The target is a bacterial plasmid stabilization protein.

Target sequence: MKLQWAETAKNDLVAIREFIAEDNPEVAKSWIDRLRKKARDIVRQPLAGRRVPELSRDDIREVLERNYRIVYQVHSDIISILTVFESHRLLPVENISKP

Starting nanobody, numbered sequentially along the chain: QVQLQESGGGLVQAGGSLRLSCAASERRLRYYPMGWFRQGPGKEREFAAAITYVDDSTYYADSVKGRFTISRDNDKNTVYLQMNSLKPDDTAVYYCAAGGFSHPEFITRPQLYGYWGQGTQVTVSS

Backbone model:
Amino acid sequence: MKLQWAETAKNDLVAIREFIAEDNPEVAKSWIDRLRKKARDIVRQPLAGRRVPELSRDDIREVLERNYRIVYQVHSDIISILTVFESHRLLPVENISKP
Amino acid sequence: QVQLQESGGGLVQAGGSLRLSCAASERRLRYYPMGWFRQGPGKEREFAAAITYVDDSTYYADSVKGRFTISRDNDKNTVYLQMNSLKPDDTAVYYCAAGGFSHPEFITRPQLYGYWGQGTQVTVSS
């Protein structure tokens, strides 16, 4: 299994680092390293992540590192990290997409 | 918790222009992907435009490409939608949304955005 990062996921890590650094500059790097390590661990058990609850897709899964969601796609021998975000920043308060 | 408030809607003649604004309280928008969605009469909510946060890449629905421009002013914590060359088919309630996934496959999907404004009506007369 080969791990790759979408450009959007790389940009997400930059934004997370900057967001954390506004309040806690010393911990920002350690959190980014922790998220990268969690993503690398996916290679060992690619199907262990759960389906993303906001999506109706079996090939798109997520793993959690505390309040962060690492969303990835499994295709052939490739794991693609699609996005990383803080879950309570993006949790749906209500389902507006179903009027 | 992000509270979004749209403004700038109204009645305009075909060929005219409007600028929508979306202001946030409590959170800096610079850390969120932002989108504009619209819902015409009897239609489902559809994607119009989105802007990412790190590189400010922009995405547009084919129906508005070249006519609409999304932009962000982080100092004012505001996202704009400049709408030029308006057509009657652009008549809709326009919604600002925050917190979607920044990946191109997902940034256009309304169900993946966590925060929404109340909407502002745009009516384009012929």

All structures and binding effects described here were computed, and none was measured.

## Variant 1: Y53->K

The Y53->K mutant was predicted to bind about as well as the starting sequence, which remained the parent. In CDR2, lysine replaced tyrosine's hydrogen bond to target D12 with a salt bridge and still lay against target A15, although the pose shifted. One polar interaction apparently stood in for another.

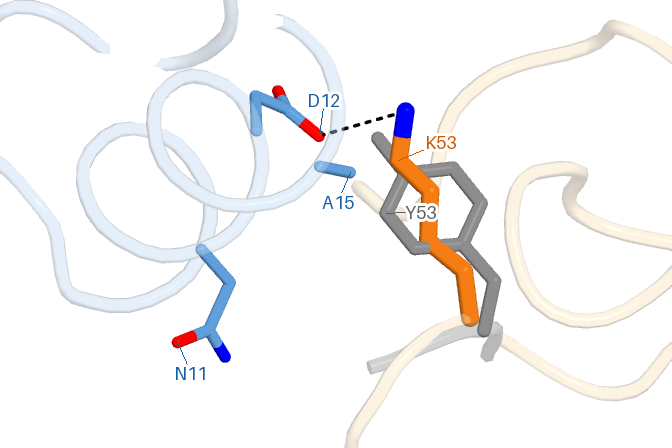
Y53->K, with the old side chain in gray, the new one in orange, and target N11, D12 and A15 in blue. The close-ups each come from a single predicted structure, whose polar contacts are dashed; only those that persist from model to model count as bonds in the text.

## Variant 2: G99->F

In the model, G99->F made for an essentially unchanged binder and was not kept. This CDR3 glycine grazed target L90, and phenylalanine only brushed target E86 and R89, suggesting that the ring found little surface to bury.

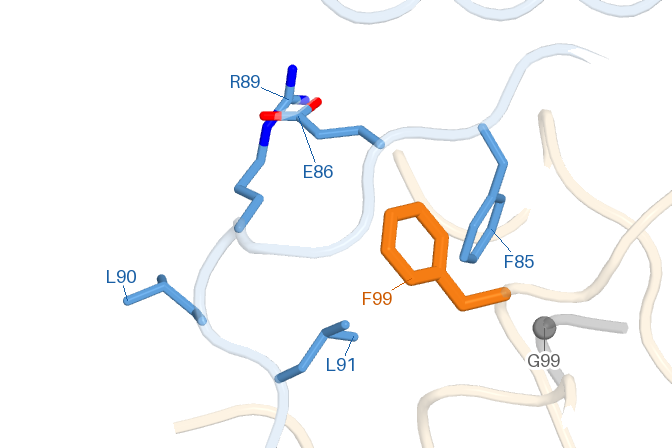
G99->F with target E86, R89 and L90.

## Variant 3: Y31->F and S102->D

If Y31->F and S102->D were made, binding would probably be compromised, so the parent sequence stayed. Y31 in CDR1 had hydrogen-bonded to target E22, and S102 in CDR3 to target D12. The variant could not be placed reliably. Removing the tyrosine hydroxyl and bringing two acids together were both plausible costs.

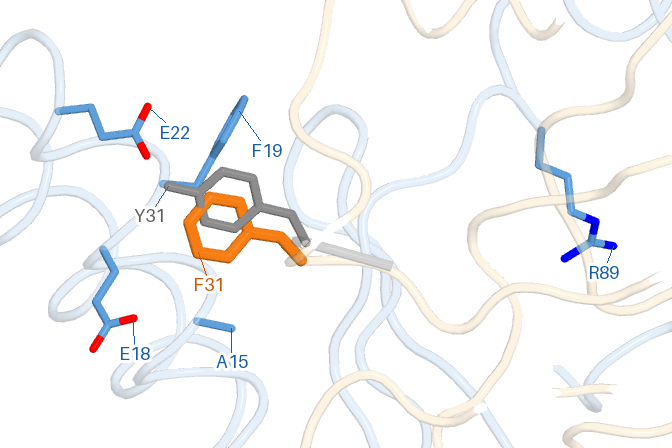
Y31->F with target E18, F19 and E22.

## Variant 4: F101->R and P104->D

The variant with F101->R and P104->D, set against the parent sequence, was a weaker predicted binder and was dropped. In CDR3, F101 had rested against target T83, F85 and L90, while P104 skimmed target T8. Arginine may have suited that largely nonpolar patch poorly, but no dependable pose emerged, and either mutation could have been responsible.

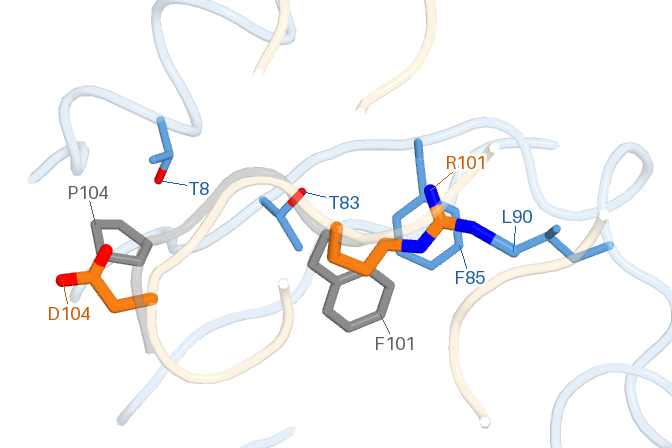
F101->R and P104->D with target T8, T83, F85 and L90.

## Variant 5: Q111->G

The Q111->G variant's computed affinity was higher than the parent's, and it became the parent sequence. The CDR3 glutamine had only grazed target E54, and glycine made no lasting contact. The pose shifted, however, giving CDR1 salt bridges from R27 to target E22 and from R28 to target D23, while binder Y53 lost its bond to target D12. The benefit may have been indirect, with a more flexible loop letting the nanobody settle differently.

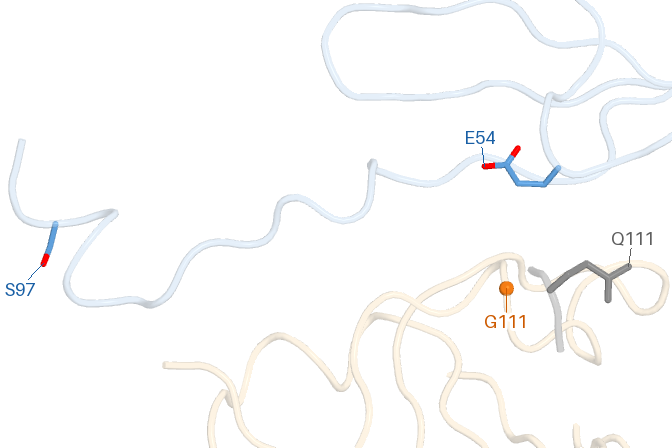
Q111->G with target E54 and S97.

## Variant 6: R109->L

The R109->L mutant was expected to bind much as the parent sequence did and was set aside. The CDR3 arginine had leaned on target L55, which leucine hardly reached, so that contact seemed to contribute little.

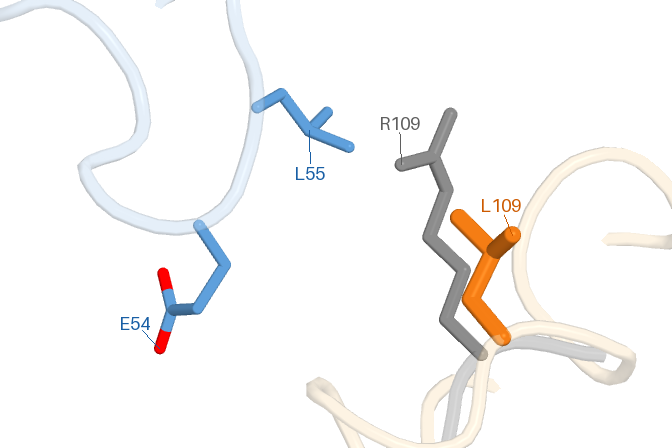
R109->L with target E54 and L55.

## Variant 7: Y53->F and G114->E

Together, Y53->F and G114->E made for a better predicted binder, and both were carried forward. In a shifted pose, F53 stayed against target A15 but lacked tyrosine's hydrogen bond to target E18. In CDR3, where glycine had merely brushed target H88, E114 hydrogen-bonded to target S87 and lay along target R89. That added reach may have helped, though the two effects were not separated.

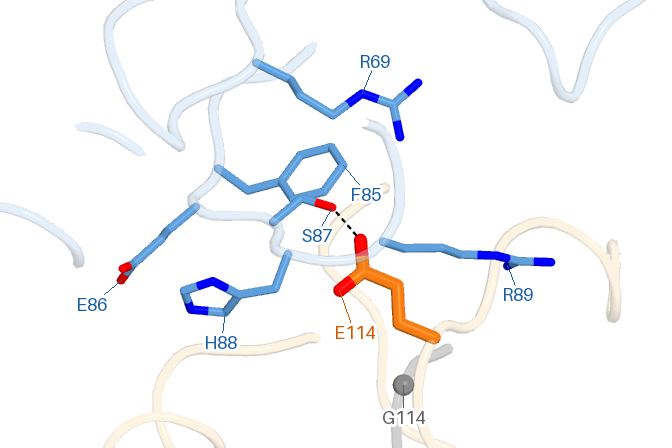
G114->E with target S87, H88 and R89.

## Variant 8: G100->V

If G100->V were made, binding would be expected to suffer severely, and the mutation was rejected. This CDR3 glycine had formed a backbone hydrogen bond to target T83. Valine lost it and made only glancing contact with target F85. A branched side chain probably kept the backbone from approaching the target strand.

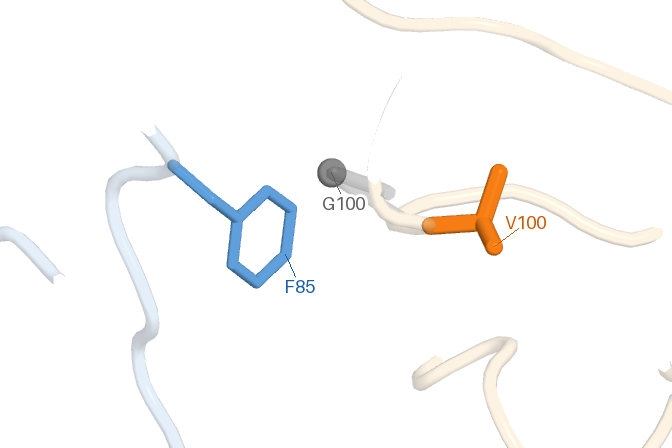
G100->V with target F85.

## Variant 9: H103->L and E114->Y

The variant with H103->L and E114->Y was modelled as a far weaker binder than the parent sequence and was discarded. In CDR3, L103 kept histidine's contact with target L82 and added target T8 and T83. Y114 lay against target H88 and R89 but lost the bond to S87. The pose moved, and binder R27 let go of target F19 and D23. The new nonpolar contacts may not have repaid the lost polar ones.

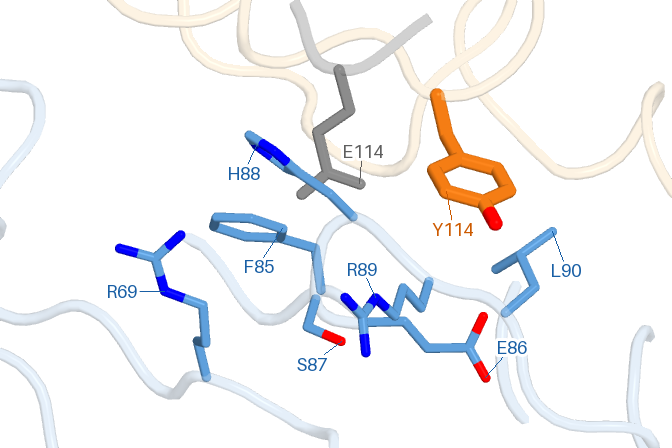
E114->Y with target S87, H88 and R89.

## Variant 10: R27->N and G100->P

With R27->N and G100->P, predicted affinity was far lower than the parent's, and neither was kept. Asparagine gave up R27's salt bridges to target E22 and D23 and its contact with F19. Proline sat against target F85 but, like valine, lost the backbone bond to target T83. This again suggested a need for glycine, although the lost charge could also have mattered.

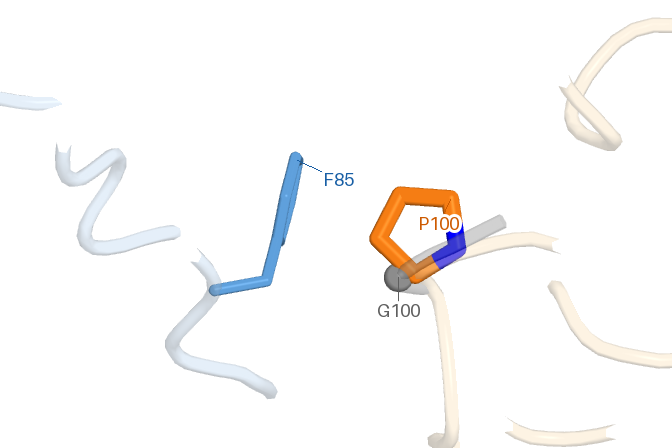
G100->P with target F85.

## Variant 11: R28->W

The R28->W mutant was predicted to bind less avidly than the parent sequence and was dropped. Tryptophan preserved this CDR1 position's contact with target F19 but lost a salt bridge to target E86 and a hydrogen bond to H88. Aromatic bulk was apparently no substitute for those polar links.

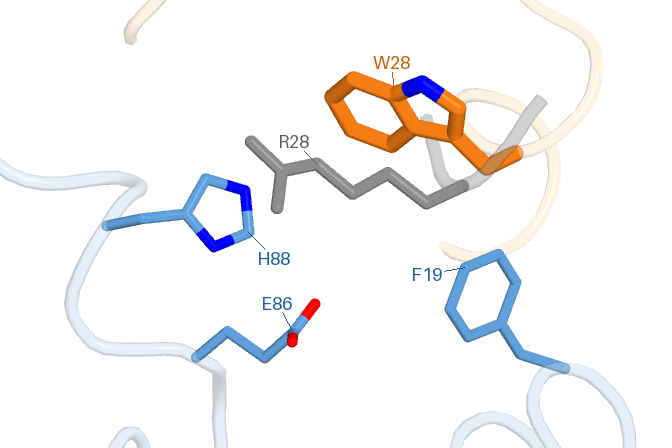
R28->W with target F19, E86 and H88.

## Variant 12: Y31->R

Y31->R made for a binder of about the same computed strength, leaving the parent sequence in place. Both side chains touched target A15 and F19. Arginine traded the hydrogen bond to target E22 for one to Y68 and a salt bridge with E86, seemingly an even exchange.

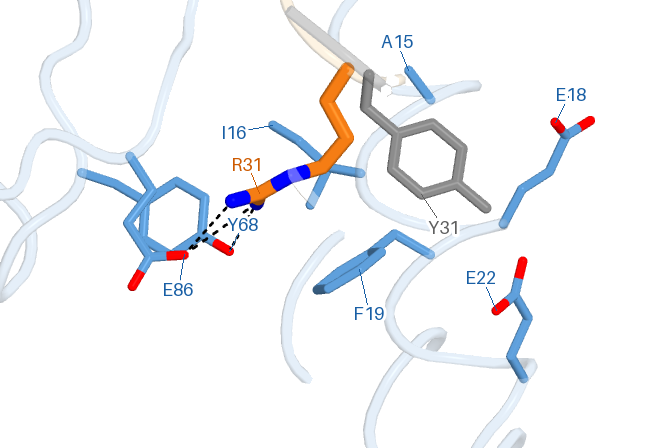
Y31->R with target F19, E22, Y68 and E86.

## Variant 13: Y113->N

If Y113->N were made, binding would probably be little affected, and it was not adopted. The CDR3 tyrosine had only skimmed target R89, and asparagine found no steady partner, as befitted a position at the edge of the interface.

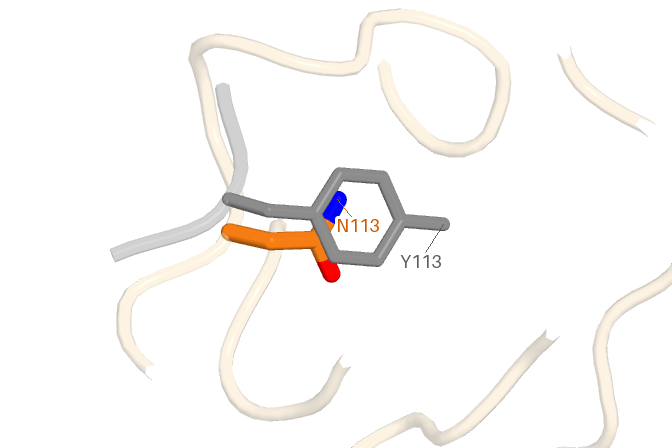
Y113->N, with no target residue near enough to be drawn.

## Variant 14: R27->Y and V54->I

The variant with R27->Y and V54->I, set against the parent sequence, was a much weaker predicted binder and was rejected. In CDR2, isoleucine retained valine's contacts with target N11 and A15 and added V14. Y27 lost arginine's hold on target F19, E22 and D23. That loss was a plausible cause, but R27 was never mutated alone.

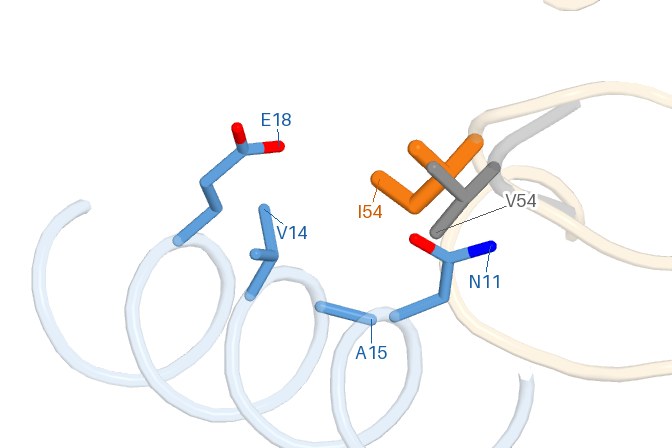
V54->I with target N11, V14 and A15.

## Variant 15: F101->W

The F101->W variant's modelled affinity was higher than the parent's, making it the new parent sequence. Tryptophan met the same target residues as phenylalanine: V52, E54, R69 and F85. Its larger ring may have covered that patch more fully. The pose also shifted, bringing binder Y32 and the G99 backbone to target R89, while binder R27 released target F19 and D23.

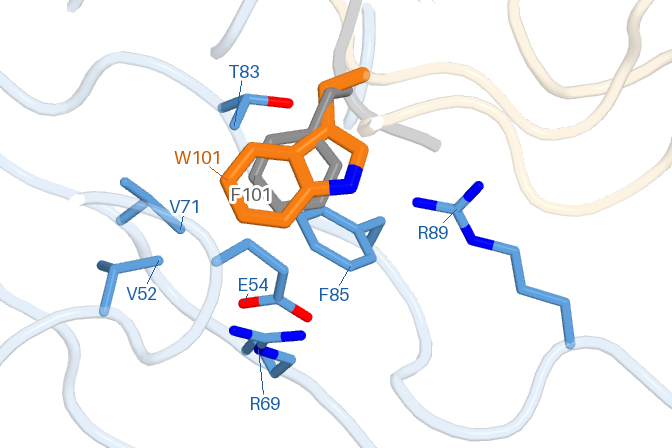
F101->W with target V52, E54, R69 and F85.

## Variant 16: G99->N

The G99->N mutant was expected to bind about as avidly as the parent sequence and was not retained. Glycine's backbone bond to target R89 gave way to contact with target F85 and a hydrogen bond to the target's E86 backbone. Gains and losses appeared to cancel.

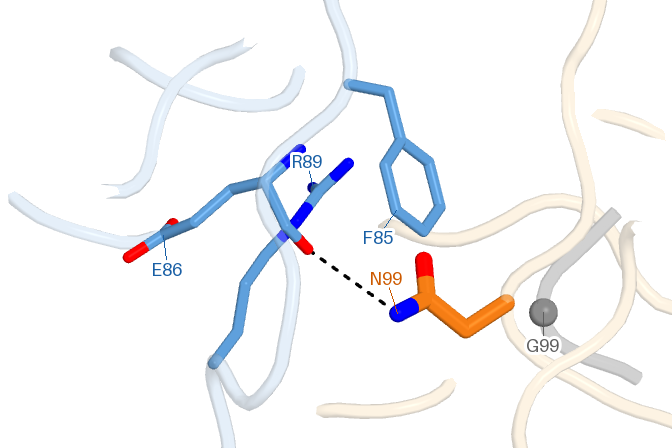
G99->N with target F85, E86 and R89.

## Variant 17: F53->Y and P104->G

F53->Y and P104->G made for a worse predicted binder, so the parent sequence stood. Y53 gained a hydrogen bond to target D12 but lost contact with E18, and G104 lacked proline's light touch on target T8. As the pose moved, binder Y32 and G99 parted from target R89. Removing proline may have loosened CDR3, although the restored hydroxyl could also have contributed.

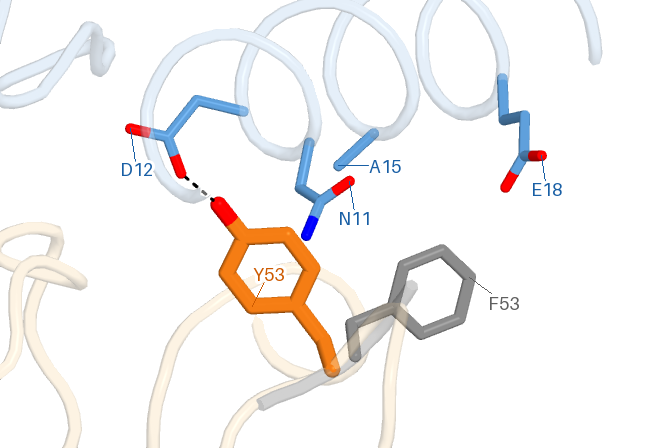
F53->Y with target D12, A15 and E18.

## Variant 18: E114->L

If E114->L were made, binding would probably stay about the same, and it was not carried forward. Leucine gave up the salt bridge with target R89 but still lay along its side chain, suggesting that charge was dispensable here in this parent.

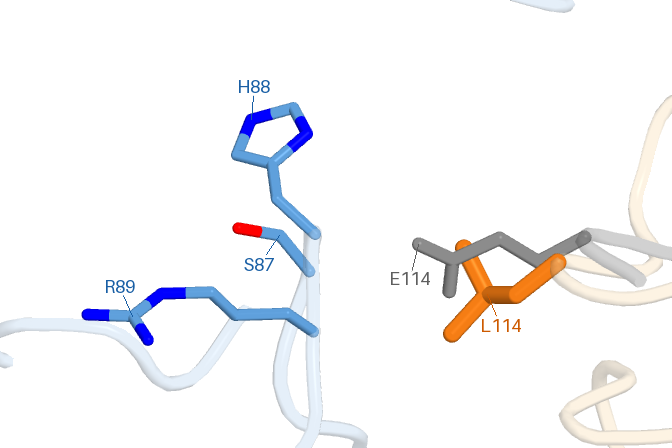
E114->L with target S87, H88 and R89.

## The final design

The best design combined Y53->F, F101->W, Q111->G and G114->E. It was predicted to bind far better than the start, with moderate confidence in its modelled interface.

Final sequence: QVQLQESGGGLVQAGGSLRLSCAASERRLRYYPMGWFRQGPGKEREFAAAITFVDDSTYYADSVKGRFTISRDNDKNTVYLQMNSLKPDDTAVYYCAAGGWSHPEFITRPGLYEYWGQGTQVTVSS

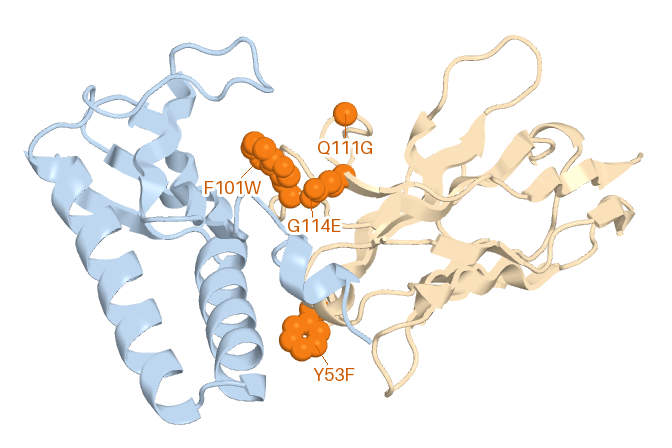
The final complex, with the target in pale blue, the binder in pale orange and the mutated side chains as orange spheres.

The predictions favored a CDR3 that covered the target's strands and neighboring loops with aromatic side chains: tryptophan at 101 against target V52, E54, R69 and F85, alongside the untested F106 against target L55, I60, V71, L82 and T83. They also favored glycine at binder positions 100 and 111. At binder 114, glutamate and leucine served about equally beside target R89.

Along the target's helix, the favored design placed nonpolar F53 and V54 against target A15, while binder 31 accepted tyrosine or arginine, both able to combine packing with hydrogen bonding. The predictions supported keeping arginine at binder 28 and, less certainly, 27, near the target's acidic residues.

The clearest things to avoid were adding a side chain at binder 100 and trading binder R28 for aromatic bulk. Replacing binder R27, H103 or P104, introducing charge at 101 or 102, and placing phenylalanine at 31 or tyrosine at 114 also fared poorly in the predictions, but only in paired mutations.